# Shaping a minibinder against HpaR

The target was HpaR, the regulator of the homoprotocatechuate degradation operon in Meiothermus granaticius. Its binding site comprised the N-terminal helix, several other helical segments and nearby loops.

Target sequence: MLTRMWKLMRSLQLEVAPAFEGMGLAHNDHWLLATVDQHPYPTEIVNATKFPAPTVSQMLKRLETLGLVKRSLDPNDLRRYRFDLTEQGRQTNELGRQLMEKAIGKRLSRLEAHEQQELIWLLDRMIAEPLPAKE

Starting minibinder, 73 residues: SSPVSPSGVTRKDLKQMVKIAREEAKELGLDDNPDIKRFIDALEAAVNNSGPDEFDDLMFAYRFIHAILKLLA

Predicted starting complex, target first:
């Protein structure tokens, strides 16, 4: 199972990498950009990714230099700052998402429609959150 | 010591990521799982033997195993 999942994920990465390069993105820039959209605080990014904090800081600086994110003080806590996507950052994030969806779609097209639905159902069961505790 | 990848990732960063992956696997009781151990061992060997042009791919491999371990938690 793990080897098959790795081969699938690596094949997606290898397919989209040239297009990301054409957009001026390093290999992990789009993933980080999408992560910032969900986790605007650097401490949340470190916790979500388990990257070393200096690595996160350098990668965020790269996205800022590319004009994809902007830094500001948190209006609710002036002791910390947050990152938000710029308009260019939102457009870049959406284009990267579309490229990944196209690559996934090519792999799904090898399956019949009912096989695609079965795969979705199986993946949802694997990802399912724990049931609420009974009283 | 060496040049960084396009994403700014260093060999020191990747070595720390390997250490994190092993610690997470151990906390889950998966450090002796043959598939997980083989993947992490291969990642560590690649971190020690690859140049900066491969570092972003190795960071992607860490993202993969971290996501798997997080799913299994």
């Amino acid at each position: 199972m793990l080897t098959r999942m790795w081969k699938l994920m690596r094949s997606l990465q290898l397919e989209v990498a040239p297009a990301f390069e054409g957009m001026g993105l390093a290999h992990n820039d789009h993933w980080l950009l999408a992560t910032v959209d969900q986790h605007p605080y650097p401490t949340e990014i470190v916790n979500a990714t388990k990257f070393p904090a200096p690595t996160v800081s350098q990668m965020l600086k790269r996205l800022e230099t590319l004009g994809l994110v902007k830094r500001s003080l948190d209006p609710n806590d002036l002791r910390r700052y947050r990152f938000d996507l710029t308009e260019q950052g939102r457009q870049t994030n959406e284009l990267g998402r579309q490229l990944m969806e196209k690559a996934i779609g090519k792999r799904l097209s090898r399956l019949e429609a009912h096989e695609q639905q079965e795969l979705i159902w199986l993946l949802d069961r694997m990802i399912a959150e724990p049931l609420p505790a009974k009283e | 010591s060496s040049p960084v990848s396009p994403s700014g990732v260093t060999r020191k960063d990747l070595k720390q990521m390997v250490k994190i992956a092993r610690e997470e696997a151990k906390e889950l009781g998966l450090d002796d799982n043959p598939d997980i151990k083989r993947f992490i061992d291969a990642l560590e060997a690649a971190v020690n033997n690859s140049g900066p042009d491969e570092f972003d791919d190795l960071m992607f491999a860490y993202r993969f195993i971290h996501a798997i371990l997080k799913l299994l938690a």

The target's N-terminal helix presented Leu2, Met5, Trp6, Met9, Arg10 and Gln13. The site continued across His27, Asn28 and Trp31 to the loop of Lys50, Phe51 and Pro52, and then to a helix bearing Thr55, Gln58, Met59 and Arg62. The binder met this surface mainly with helix 3.

Every gain, loss or lack of change described here was a computational estimate, as was every structure; nothing was measured. Each mutant was built on, and compared with, the best design so far, called the reference.

## Helix 3 at target Trp6, His27 and Asn28

The mutant with Q16I, F39L, D57W and L71V was far inferior by the score. In binder helix 3, Asp57 had hydrogen-bonded to target Gln13 and His27. Tryptophan traded those bonds for packing along the target's N-terminal helix, including Trp6, which binder Phe60 stopped touching. The bulky ring may have displaced its neighbor, though no swap was isolated.

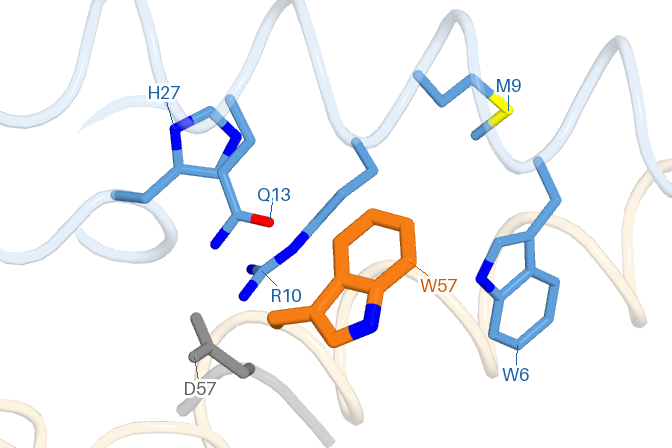
D57W beside target Trp6, Arg10, Gln13 and His27, with the old side chain gray, the new one orange and target residues blue. Dashes in these pictures mark polar contacts in a single prediction; only those that persist from model to model count as bonds in the text.

With Q16M, I36L, D56A and F60K, predicted affinity was much lower. Binder Phe60 had rested against target Trp6, Met9, Gln13 and His27, and binder Asp56 against His27. The mutant could not be placed reliably, so its contacts were unknown. Burying a charged lysine where a ring had sat was one plausible cost.

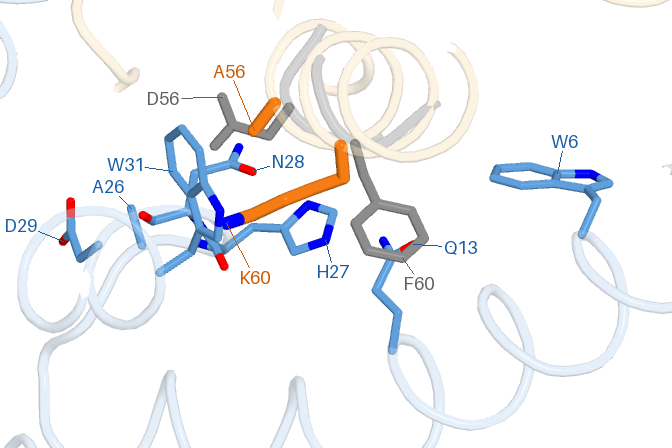
F60K and D56A laid onto the reference pose, near target Trp6, Gln13, His27 and Asn28.

V9A, F39V, F60Y and R63H together were expected to hurt badly. Again, no dependable binding mode emerged. Binder Arg63 had hydrogen-bonded to target Asn28 and lain against Trp31 and Phe51, a span that histidine probably could not cover. A hydroxyl added at binder position 60, or removal of the Phe39 ring from beside target Trp6, could also have contributed.

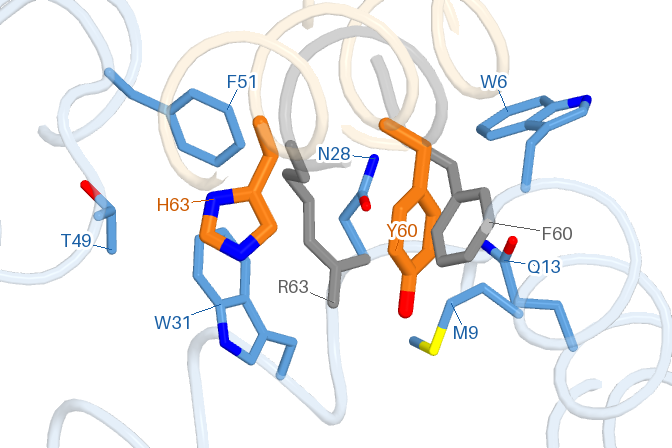
F60Y and R63H with target Trp6, Asn28, Trp31 and Phe51.

The pair F39Y and F60D was predicted to be very harmful. Binder Asp60 formed a hydrogen bond to target His27 but lost Met9, while Tyr39 in binder helix 2 touched target Leu2 instead of Trp6. The new bond probably could not repay the cost of stripping water from a carboxylate and losing aromatic packing.

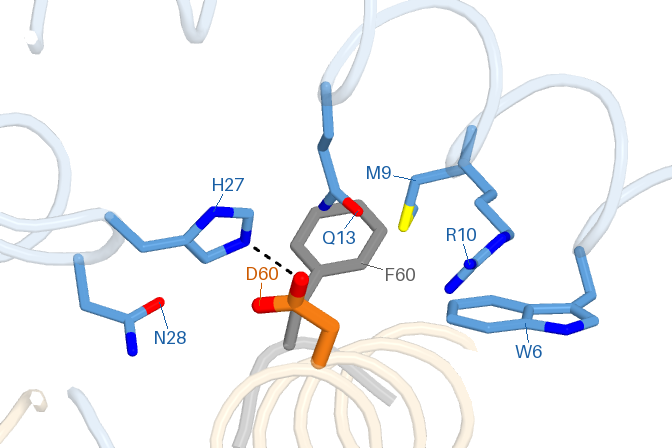
F60D among target Trp6, Met9, Gln13 and His27.

E24H with D56T lowered predicted affinity. Binder Thr56 still touched target His27 but lacked the backbone hydrogen bonds that aspartate had made to His27 and Asn28. Branching close to the backbone makes threonine a poor helix former, which may have mattered here. In binder helix 1, His24 lost a marginal contact with target Lys50.

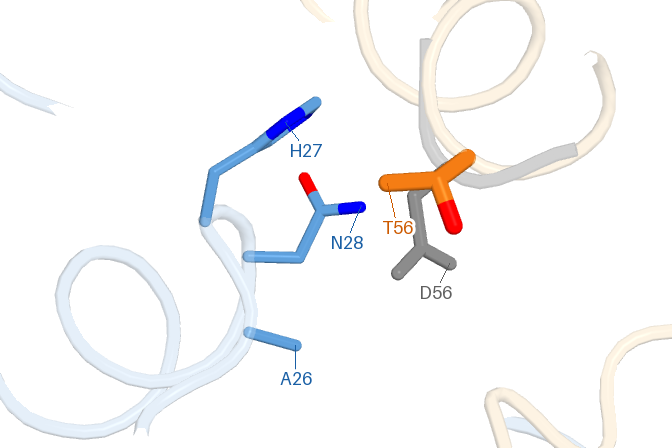
D56T next to target Ala26, His27 and Asn28.

## The flanks of helix 3 and the binder's N-terminal loop

The Y62F and I65F mutant was inferior by the score. Binder Tyr62 had hydrogen-bonded to the backbone of target Lys50 and leaned on Lys50 and Phe51. Phenylalanine merely grazed Phe51, suggesting that the hydroxyl had anchored the ring to this loop. Binder position 65 also lost its faint contact with target Leu2.

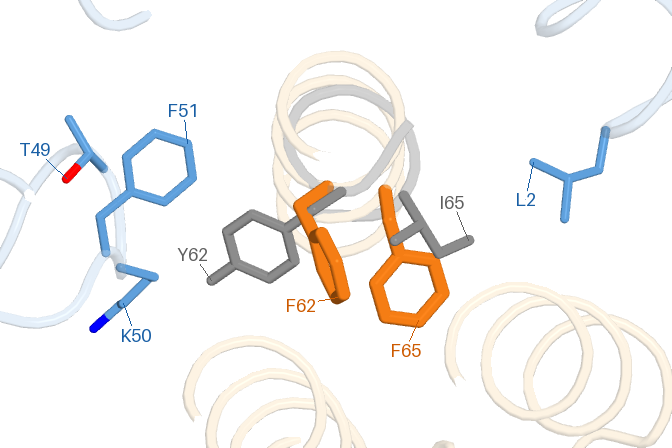
Y62F and I65F with target Leu2, Lys50 and Phe51.

P6L and I68M raised predicted affinity, and both entered the new reference. In the binder's loop, Leu6 kept the backbone hydrogen bond to target Arg62 and added packing against Ala26 and Arg62. Binder Met68 covered target Leu2 and Met5, as isoleucine had. The added nonpolar contact may have helped, but neither swap was tested alone.

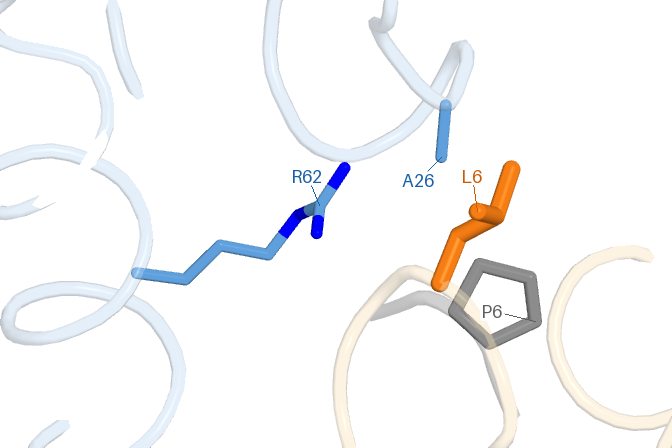
P6L beside target Ala26 and Arg62.

Combining D13S with F64L was expected to hurt greatly. Binder Ser13 preserved the hydrogen bond to target Thr55. Binder Phe64 had spanned target Leu2, Met5, Trp6 and Met9, whereas leucine reached only Trp6 and Met9, and binder Phe60 lost Trp6. Leucine seemed too small for this hydrophobic patch.

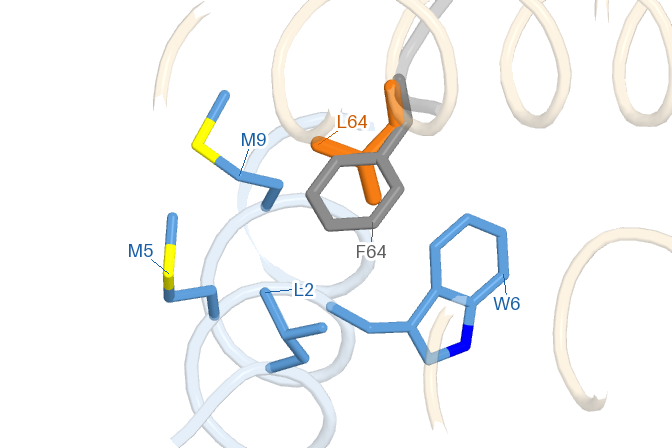
F64L against target Leu2, Met5, Trp6 and Met9.

P52A and M59L were predicted to be harmless but brought no clear gain, so the reference stayed. Binder position 52 made no lasting target contact with either residue. Binder Leu59, like methionine, nestled against target Asn28, Phe51 and Met59, consistent with an exchange between nonpolar chains of similar size.

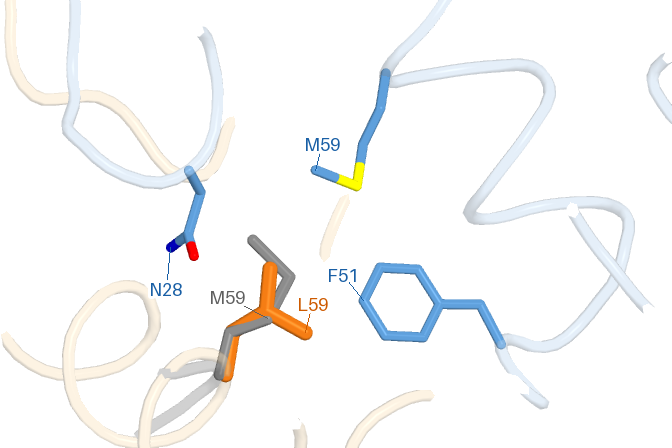
Binder M59L among target Asn28, Phe51 and Met59.

Predicted affinity fell sharply with L6E, I20Y, I36L and D56Y. Binder Glu6 only brushed target Arg62 despite their opposite charges, losing leucine's packing and backbone bond. Binder Tyr56 lost the backbone bond to target Asn28, and binder Tyr20 kept target Pro52 but not Lys50. Several anchors appeared to loosen at once.

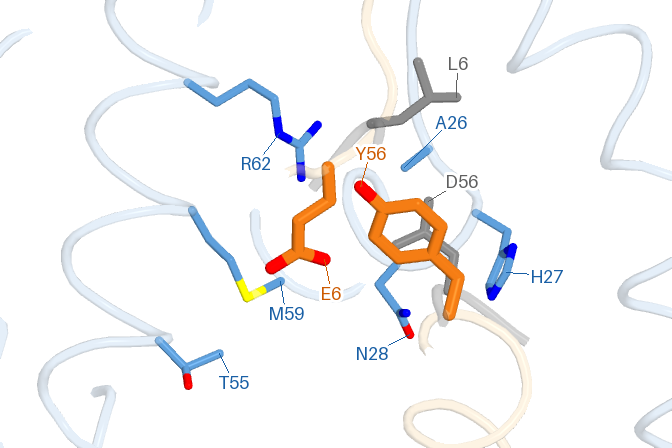
D56Y and L6E with target Ala26, His27, Asn28 and Arg62.

## Around target Phe51 and the target's N-terminal helix

S2N, Q16E, M59F and I65L gave a mutant inferior by the score. Binder Phe59 retained target Asn28 and Phe51 but lost the target's Met59, so a rigid ring may have fitted less well than an aliphatic chain. Binder Glu16 still touched target Pro52, now bringing a charge to it, while binder positions 2 and 65 had little or no contact.

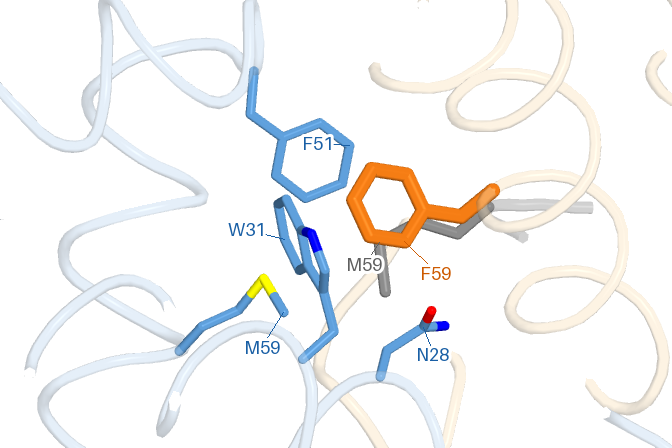
Binder M59F near target Asn28, Trp31, Phe51 and Met59.

D57E plus F64M was predicted to be harmful. Binder Asp57 formed a salt bridge with target Arg10 in this reference, and glutamate kept it. Binder Met64, like leucine earlier, lost target Leu2 and Met5, again suggesting that this patch needed the breadth of a ring.

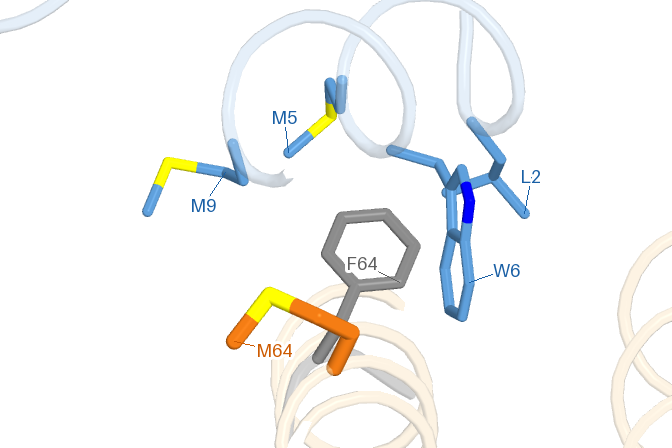
F64M facing target Leu2, Met5, Trp6 and Met9.

The mutant carrying S7E, F60D, I65K and H66T had far lower predicted affinity. Its position on the target was too uncertain to assign contacts. As in the earlier mutants with a charge at binder position 60, losing the ring against target Trp6 and Met9 was a likely cause. Binder Lys65 also brought charge near the nonpolar target Leu2.

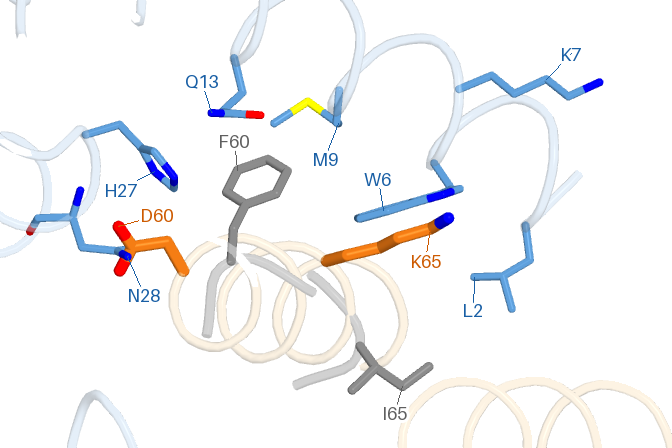
F60D and I65K laid onto the reference pose, near target Leu2, Trp6, Met9 and His27.

By the score, the combination of V9A, M59H, R63M and K70A was far inferior. Binder Met63 maintained packing with target Trp31 and Phe51 but could not supply arginine's hydrogen bond to Asn28. Binder His59 bonded to that asparagine instead, apparently without compensating, perhaps because it put a polar ring between target Phe51 and Met59.

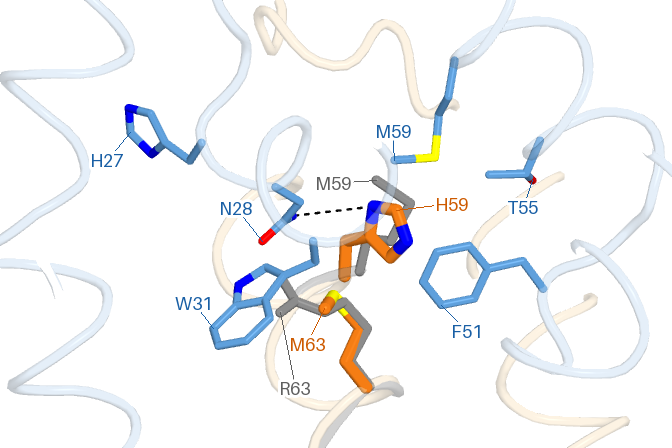
Binder M59H and R63M with target Asn28, Trp31, Phe51 and Met59.

## The rim and the target's Lys50 loop

D13N and L71F were expected to hurt. Binder Asn13 retained the hydrogen bond to target Thr55, and binder position 71 remained only loosely in touch with target Met126. Binder Ile20 slipped off target Lys50, but the contacts did not clearly explain the result.

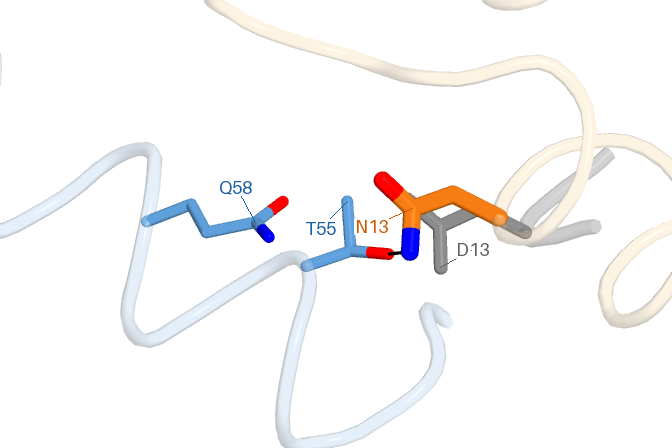
D13N beside target Thr55 and Gln58.

The V4Q, L6A, M59L and H66I mutant was superior by the score and became the reference. In the binder's loop, Gln4 hydrogen-bonded to target Gln58, where valine had made no stable contact, and binder Ala6 kept the backbone bond to target Arg62 without leucine's packing. Binder Ile66 replaced histidine against target Lys50, which gained a salt bridge from binder Glu24. Since M59L preserved its contacts and had appeared in a neutral mutant, the new polar links were a plausible, unproven source of the gain.

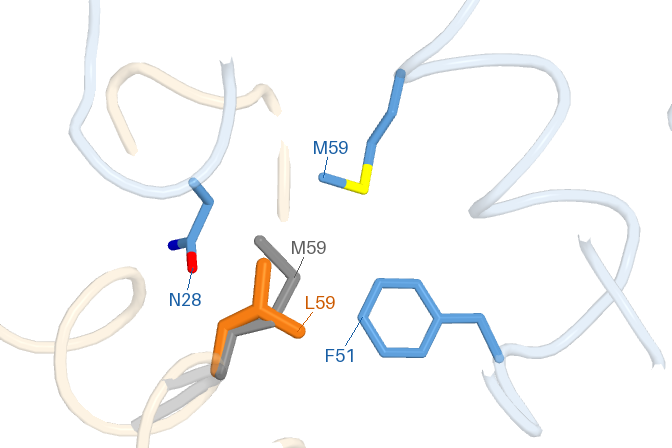
Binder M59L with target Asn28, Phe51 and Met59.

E24Y, Y62M, F64V and K70L were predicted to be strongly harmful. Binder Tyr24 gave up the salt bridge to target Lys50, binder Met62 disengaged from that loop, and binder Leu70 lost lysine's hydrogen bond to the backbone of target Ala48. The small Val64 of the binder held target Trp6 but not Met5 or Met9. Any of these losses could have contributed.

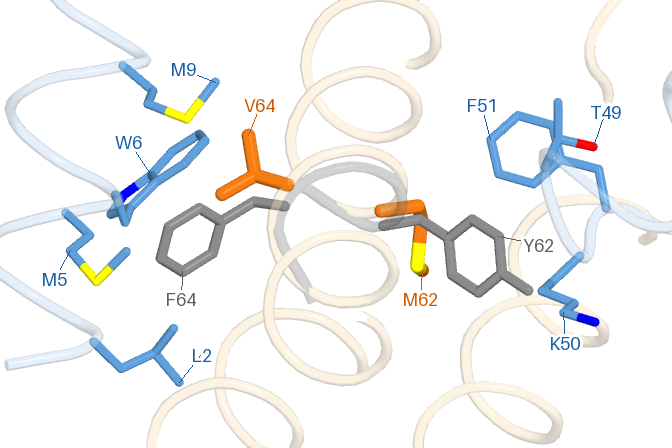
F64V and Y62M with target Met5, Trp6, Met9, Lys50 and Phe51.

## The whole interface

The best design carried V4Q, P6A, M59L, H66I and I68M relative to the start, and its predicted affinity was much higher, with a confidently modelled interface.

Final sequence: SSPQSASGVTRKDLKQMVKIAREEAKELGLDDNPDIKRFIDALEAAVNNSGPDEFDDLLFAYRFIIAMLKLLA

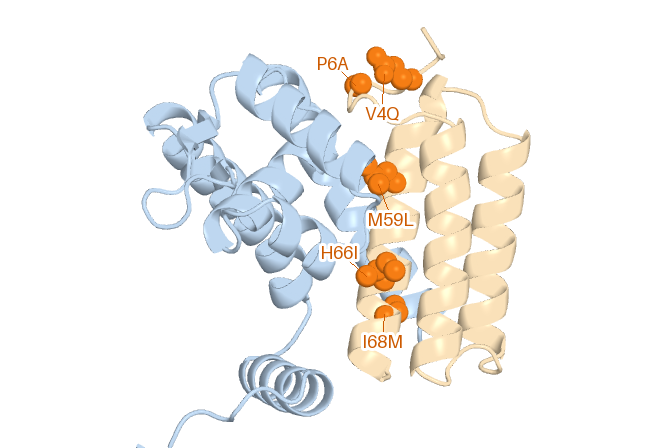
The final complex, with the target pale blue, the binder pale orange and side chains that differ from the start as orange spheres.

The predictions favored an interface carried by binder helix 3, although swaps always came in groups and each position's role was inferred. They preferred phenylalanine at 60 and 64 against the target's N-terminal helix, tyrosine at 62 to bond to the backbone of target Lys50, and arginine at 63 to reach target Asn28. Binder position 59 suited methionine or leucine, and 56 and 57 fared best as aspartate.

At the edges, the favored design had a nonpolar Met68 against target Leu2 and Met5, loop hydrogen bonds to target Gln58 and Arg62, and its own Glu24 and Ile66 beside target Lys50. The predictions disfavored binders with a charge at 60, a smaller side chain at 64, a ring at 56, 57 or 59, or no hydrogen-bonding group at 62 or 63.